Target, UPF0122 protein SAMN04488698_101263 from Clostridia: MICLLERAVRIGNLFAFYEELLTERQQEMIRLYFYHDLSLGEIADEYSISRQAVYDNLQRAEAALEDYEAKLGLVKKHKKNQVKVKKLANIVDKIANQIDDKEVKSLLEIVDDLGELSD

Starting nanobody, numbered sequentially along its chain: DVQLVESGGGLVQPGGSLRLSCAASGFTDGIFSMGWFRQAPGKEREFIGSIRIIRGRIFYAVSEKGRFTISRDNSKNTLYLQMNSLRPEDTAVYYCAALVRLPTFLFELYWGQGTLVTVSS

Modelled complex:
């Protein structure tokens, strides 16, 4: 039984990678629910449909996101890369006093680029 | 990083009340939701309820029967759990959790250390 918060972590991360593969309606319902904090009832009112229909649409979108991840694995790959990027950053920090400050800055910029921490 | 520190646990008699607190610090701007869980000895961690920060919507576990109330102090990044009509089966370690949206647009779940609540006659 997956709790509400753990489900939100999973779905949010999948959406970050696969949102463009969903229909526009699926995308908007996920954004309204997760990013804008609307209830199922509020979304139902927005689209003039039942709460059950909203729930069914979200479940289908969620299933589609899981299917994309099963085939493409982009979230899993990103998480593995983040571990490696953090290890690299730690190594650079440990040797920072042994190399030129200009080189430290350059290395950290490369580490940031490899991790795509802002994107 | 987000750090969560629970407090307010202790020993209480059946029928009594207790208010737990969870103070959040660090990268608190990314907190999207906060919630309470508990874990009794030998059992799996159980969801109690959560609050969505942006609009303040509160969700309780389906099994929750209205004895517990979640609230938040917006000015202090502090989550509360008011527990009333306590029973021996409420004895557990109570955990605070925060759902955080990182600058990479990924979500992570952070946990506090827990606070022990013992309900005993």

All structures and outcomes here were computed, not measured by experiment.

## Step 1: Positions 59, 104 and 109

The binder took three mutations: F to Y at position 59, T to M at 104 and L to W at 109. Benchmarked against the starting design, which served as the reference, the variant ranked lower for predicted binding. The original residues had rested on target L4, L117 and L5, respectively. The variant could not be placed reliably, so the cause remained open.

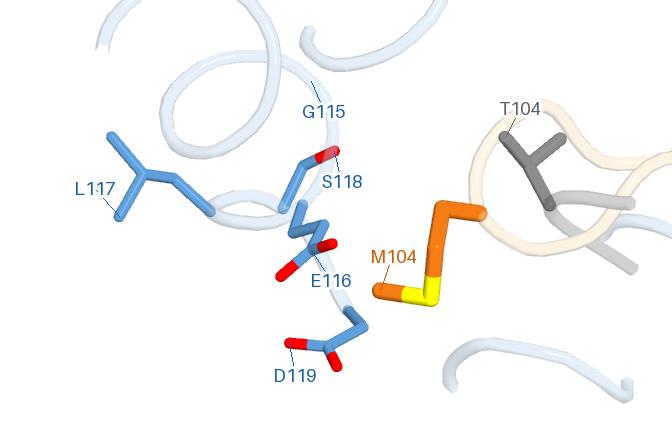
T to M at position 104 near target L117, with the old side chain gray, the new one orange and target residues blue. Here and below, any dashes link polar atoms that lie close in one sampled model; a bond that most other predictions lack is treated as absent in the text.

## Step 2: Position 50

With S to R at position 50, in CDR2, the binder was predicted to bind less tightly than the reference. Serine had sat against target L5. No dependable pose emerged, but a long, charged arginine plausibly fitted poorly beside that leucine.

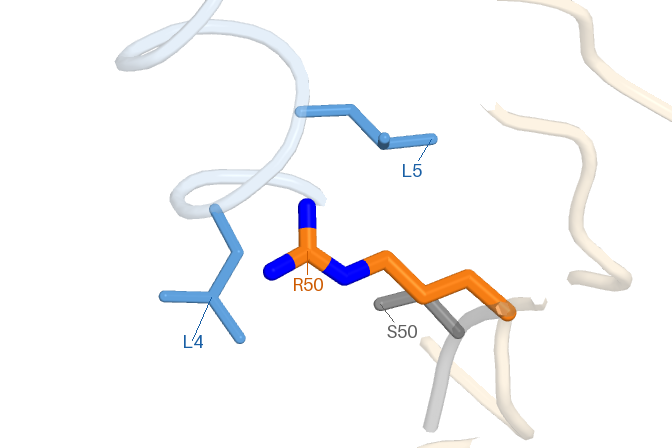
S to R at position 50, with target L4 and L5.

## Step 3: Positions 55, 107 and 109

R to A at position 55, F to S at 107 and L to I at 109 together fell below the reference in the calculations. Binder R55 had formed a salt bridge with target E42, F107 had covered target V9, G12, N13 and Y35, and L109 had met target L5. Losing charge or aromatic bulk may have hurt, though the variant's pose was uncertain.

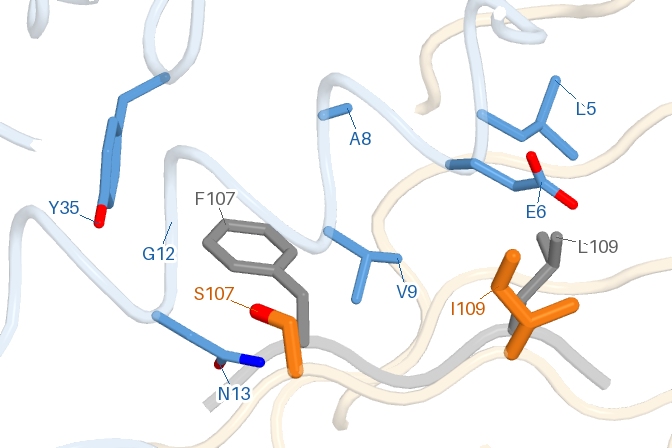
F to S at position 107 and L to I at 109, with target L5, V9 and Y35.

## Step 4: Positions 33, 56 and 107

After S to M at position 33, G to A at 56 and F to N at 107, recognition of the target was expected to continue essentially unaltered. Binder N107 lost the ring's packing but kept its backbone hydrogen bond to target N13 and added a bond to the backbone of target A8. Binder M33 reached target L4, L5 and A8, possibly compensating, while A56 made no lasting contact. The mutations were not kept.

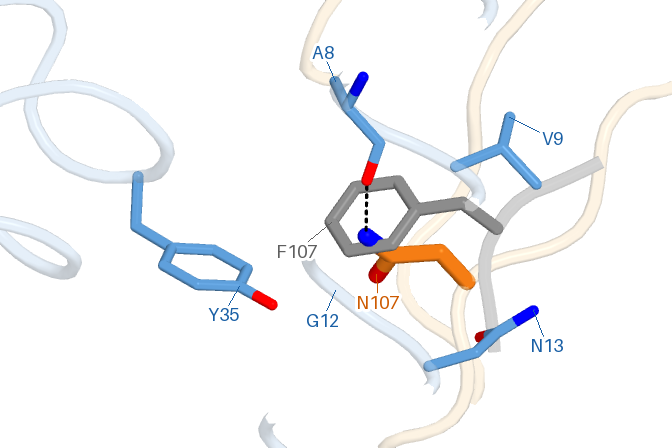
F to N at position 107, with target A8, N13 and Y35.

## Step 5: Position 59

The variant with F to Y at position 59 ranked about equally with the reference for predicted binding. Tyrosine preserved the contact with target L4, and its added hydrogen bond to target D37 brought no evident benefit.

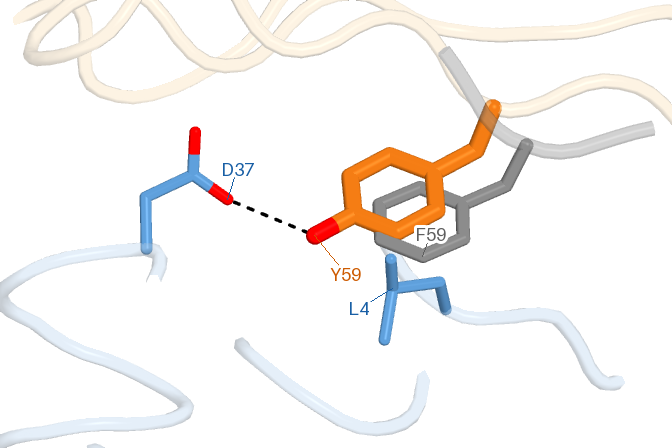
F to Y at position 59, with target L4 and D37.

## Step 6: Position 57

R to K at position 57, in CDR2, gave weaker modelled binding than the reference. Arginine had hydrogen-bonded to the backbone of target D37, lain against S39 and paired with E42. Lysine kept the charge but yielded no trustworthy pose, suggesting that arginine's broader hydrogen-bonding group mattered.

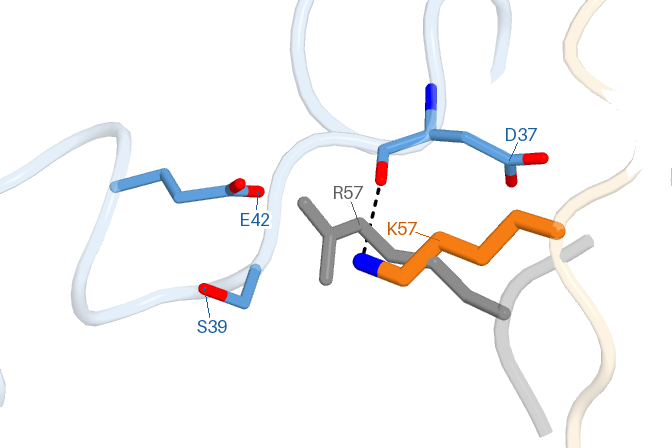
R to K at position 57, with target D37, S39 and E42.

## Step 7: Positions 32, 50 and 103

Modelling placed F to Y at position 32, S to N at 50 and P to N at 103, taken together, far below the reference. Binder F32 had leaned on target Y35 and S50 on target L5, while P103 only grazed target L117. Without a reliable pose, no single mutation could be blamed.

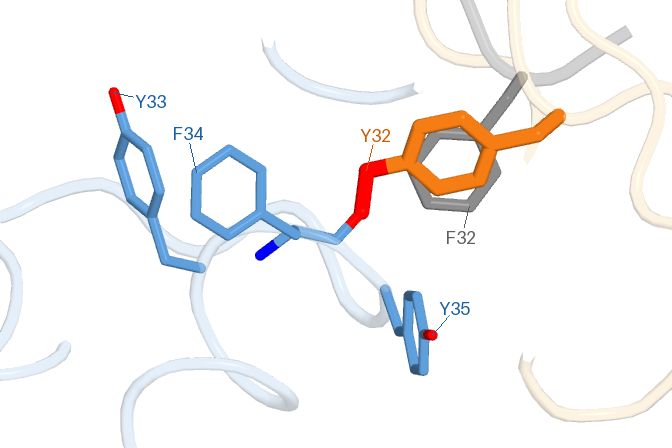
F to Y at position 32, with target Y33, F34 and Y35.

## Step 8: Position 104

With T to I at position 104, in CDR3, predicted recognition stayed about the same. The side chain exchanged its contact with target L117 for one with Q82, suggesting that threonine's original contact was dispensable.

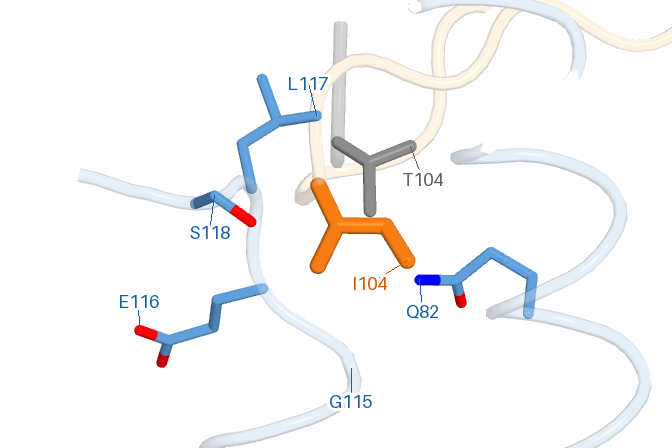
T to I at position 104, with target Q82 and L117.

## Step 9: Positions 35, 56 and 99

The variant combining G to E at position 35, G to S at 56 and L to W at 99 ranked far lower than the reference for predicted binding. The glycines had only brushed target L5 and D37, respectively, while binder L99 met target V9. No convincing pose emerged; added bulk or charge may have crowded the target's hydrophobic helix face.

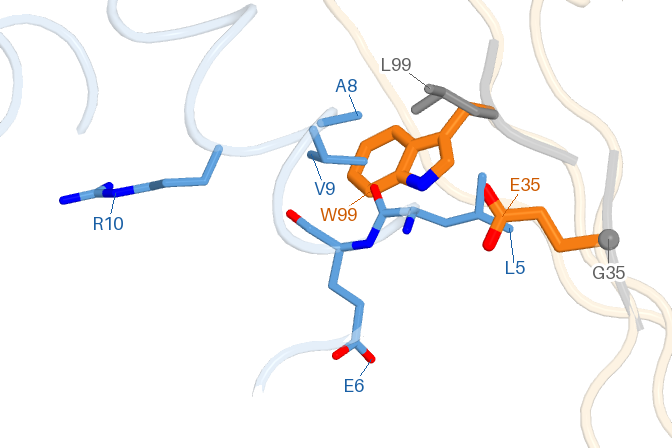
L to W at position 99 and G to E at 35, laid onto the reference pose near target L5 and V9.

## Step 10: Positions 54, 99 and 108

Carrying I to R at position 54, L to Y at 99 and E to L at 108, the binder was predicted to bind far less tightly than the reference. Of the original residues, only L99 had made substantial contact, with target V9. Another aromatic at 99 suggested crowding again, but the accompanying mutations and an unresolved pose left that unproven.

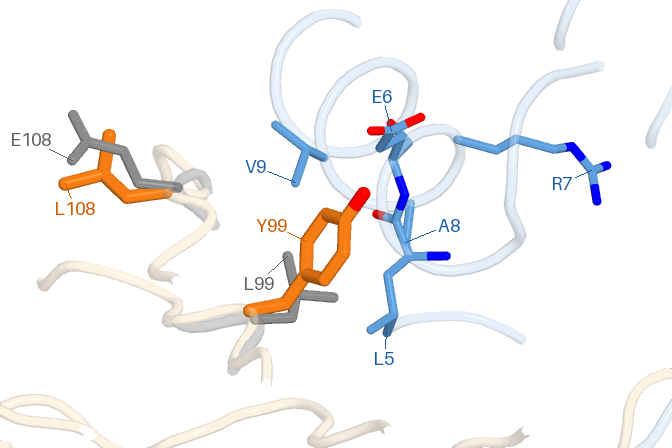
L to Y at position 99 and E to L at 108, laid onto the reference pose near target L5 and V9.

## Step 11: Position 99

The calculations put L to V at position 99, in CDR3, above the reference. Valine contacted both target L5 and V9, where leucine had engaged only V9. The shorter, branched side chain probably fitted this helix face better, even though binder F47 lost contact with target C3, S50 with target L5, and R57 its hydrogen bond to the target D37 backbone. This variant became the reference.

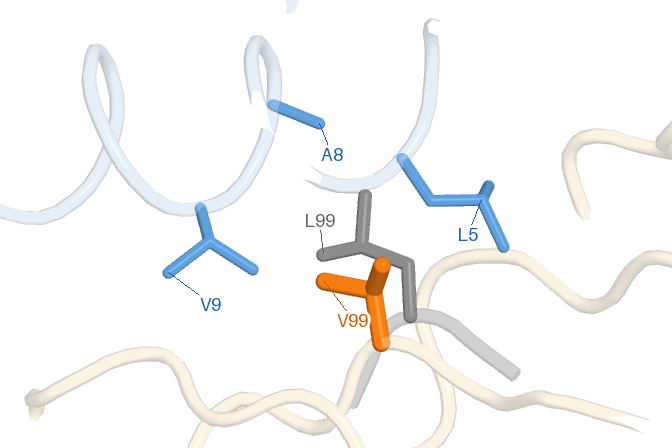
L to V at position 99, with target L5, A8 and V9.

## Step 12: Position 54

Following I to L at position 54, in CDR2, recognition was expected to remain much the same. Isoleucine had skimmed target Y35 and H36, whereas leucine settled against H36. The closer contact made no clear difference, and the reference stood.

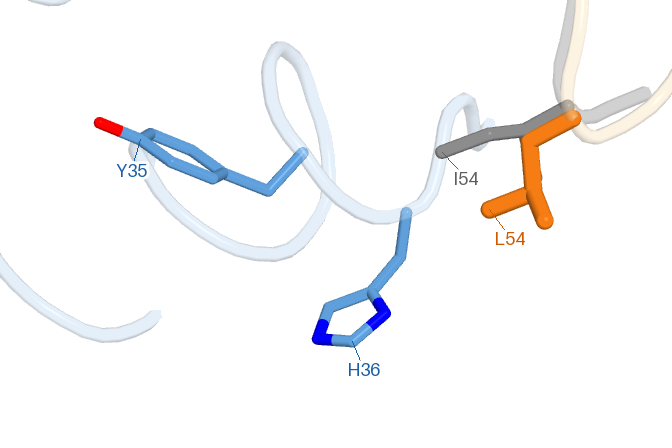
I to L at position 54, with target Y35 and H36.

## Step 13: Positions 52, 54 and 109

Compared with the reference, the variant with R to K at position 52, I to Y at 54 and L to R at 109 ranked lower for computed binding. Binder K52 kept the salt bridge to target D37 but lost the hydrogen bonds to the Y33 and F34 backbones and the packing against F34. Binder Y54 met target H36, and R109 traded target L5 for a salt bridge with E6. The new contacts apparently did not repay the losses, though no mutation was isolated.

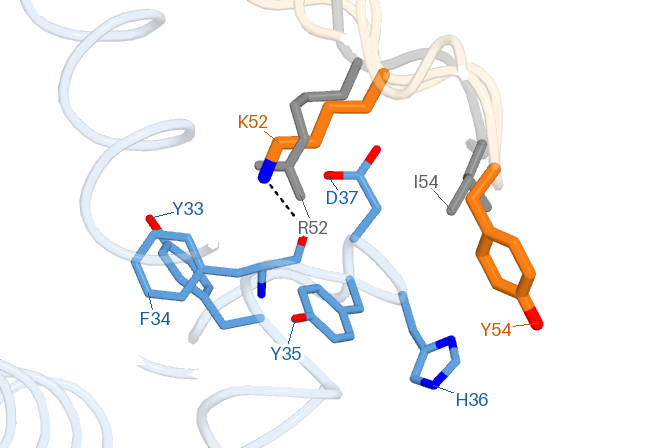
R to K at position 52 and I to Y at 54, with target Y33, F34, H36 and D37.

## Step 14: Position 104

T to Y at position 104 was predicted to loosen binding relative to the reference. Threonine had made only glancing contact with target G115 and L117; tyrosine lay against D112, G115 and E116 and hydrogen-bonded to D112. These added contacts did not explain the decline.

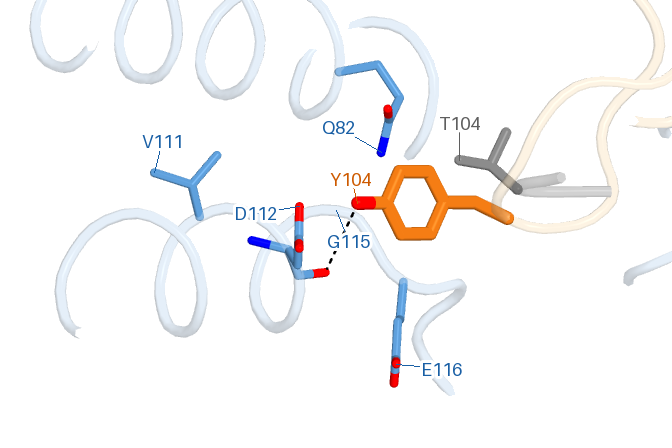
T to Y at position 104, with target D112, G115 and E116.

## Step 15: Position 59

Modelling placed F to Q at position 59 level with the reference. Glutamine still rested on target L4, so that contact did not appear to require an aromatic ring.

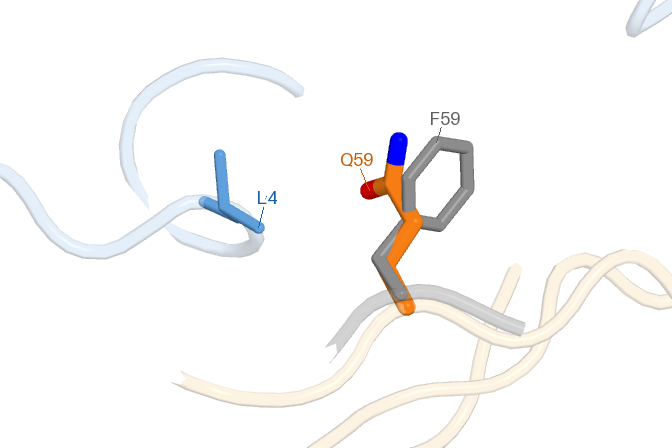
F to Q at position 59, with target L4.

## Step 16: Positions 33, 54 and 105

With S to A at position 33, I to L at 54 and F to G at 105, recognition was predicted to improve. Binder A33 still only grazed target L5, L54 engaged target H36, and G105 stayed near target A16 while losing a faint contact with L117. Binder F107 gained packing against target F34, while R52 lost it, along with its bond to the target Y33 backbone.

Since L54 alone had been neutral, the gain probably required one or both of the smaller residues, perhaps by letting the loops resettle. All three mutations entered the reference.

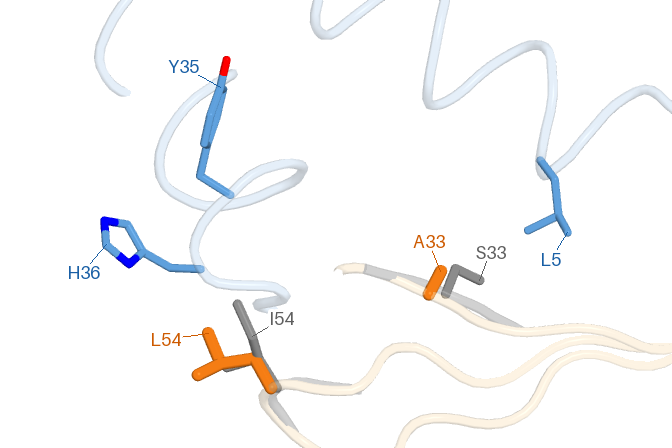
I to L at position 54 and S to A at 33, with target L5, Y35 and H36.

## Step 17: Position 107

Against the updated reference, F to V at position 107, in CDR3, ranked lower for predicted binding. Valine retained target V9 and G12 and the backbone hydrogen bond to N13, but no longer reached target F34 or Y35. It seemed too short to span both helices.

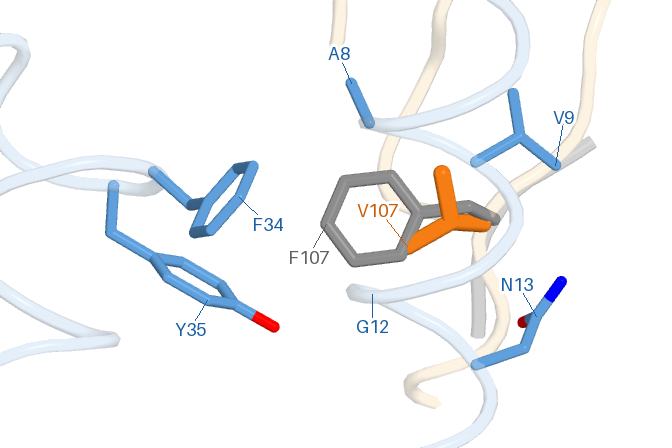
F to V at position 107, with target V9, G12, F34 and Y35.

## Step 18: Position 59

With F to W at position 59, the binder was expected to bind about as tightly as the reference. Tryptophan only brushed target L4, where phenylalanine had made fuller contact, again suggesting a tolerant position. It was not adopted.

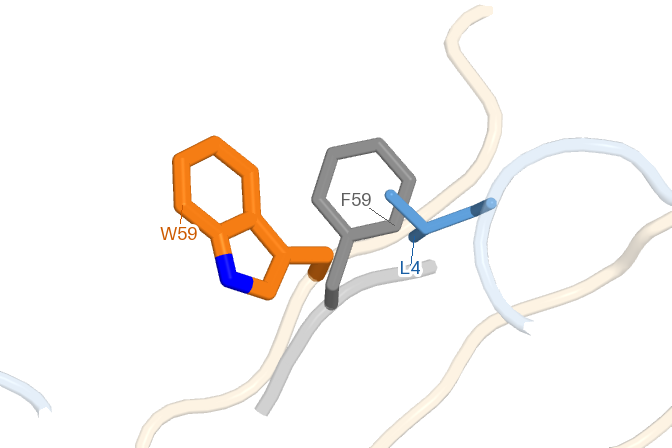
F to W at position 59, with target L4.

## Step 19: Position 107

The calculations set F to D at position 107 far below the reference. Aspartate kept target V9 and the backbone hydrogen bond to N13 but lost G12, F34 and Y35. Placing a charge against this largely nonpolar patch probably compounded the lost packing.

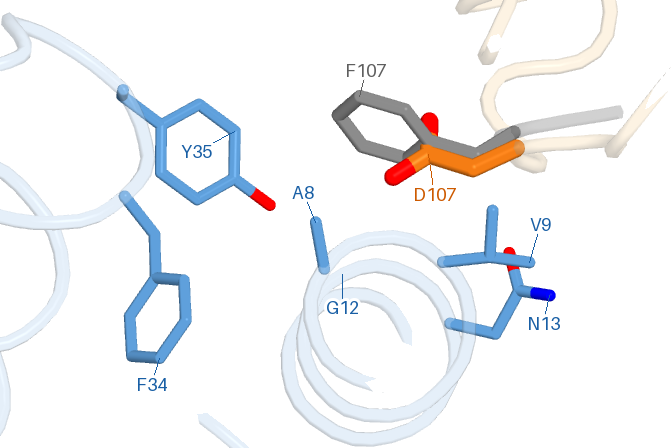
F to D at position 107, with target V9, N13, F34 and Y35.

## The final design and the target's preferences

The best design came from step 16: DVQLVESGGGLVQPGGSLRLSCAASGFTDGIFAMGWFRQAPGKEREFIGSIRILRGRIFYAVSEKGRFTISRDNSKNTLYLQMNSLRPEDTAVYYCAAVVRLPTGLFELYWGQGTLVTVSS

It carried S to A at position 33, I to L at 54, L to V at 99 and F to G at 105. It ranked far above the start for predicted binding, with moderate confidence in the modelled interface.

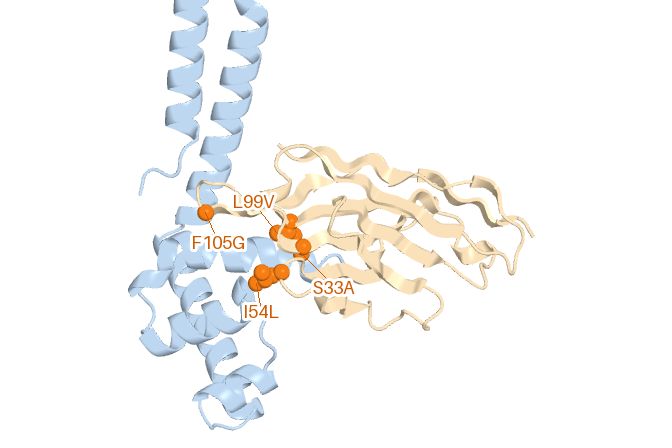
The final complex, with the target pale blue, the binder pale orange and side chains that differ from the start as orange spheres.

The predictions favored hydrophobic cover for target L4, L5 and V9, supplied by binder F37, F47, F59, V99 and L109, with a small serine at 50. Valine was the best residue tried at 99. At 107 they favored phenylalanine, linking target V9 and G12 to F34 and Y35, while neighboring L106, never varied, met target N13, F17, H78 and L117. Binder arginines at 52, 55 and 57 complemented acidic target D37 and E42, although only R57 was tested alone.

Binder position 59 tolerated several side chains. The predictions argued against arginine at 50, lysine at 57, tyrosine at 104 and valine or especially aspartate at 107. Aromatics at 99 and replacements for L109 also looked unfavorable, but only in combination with other mutations.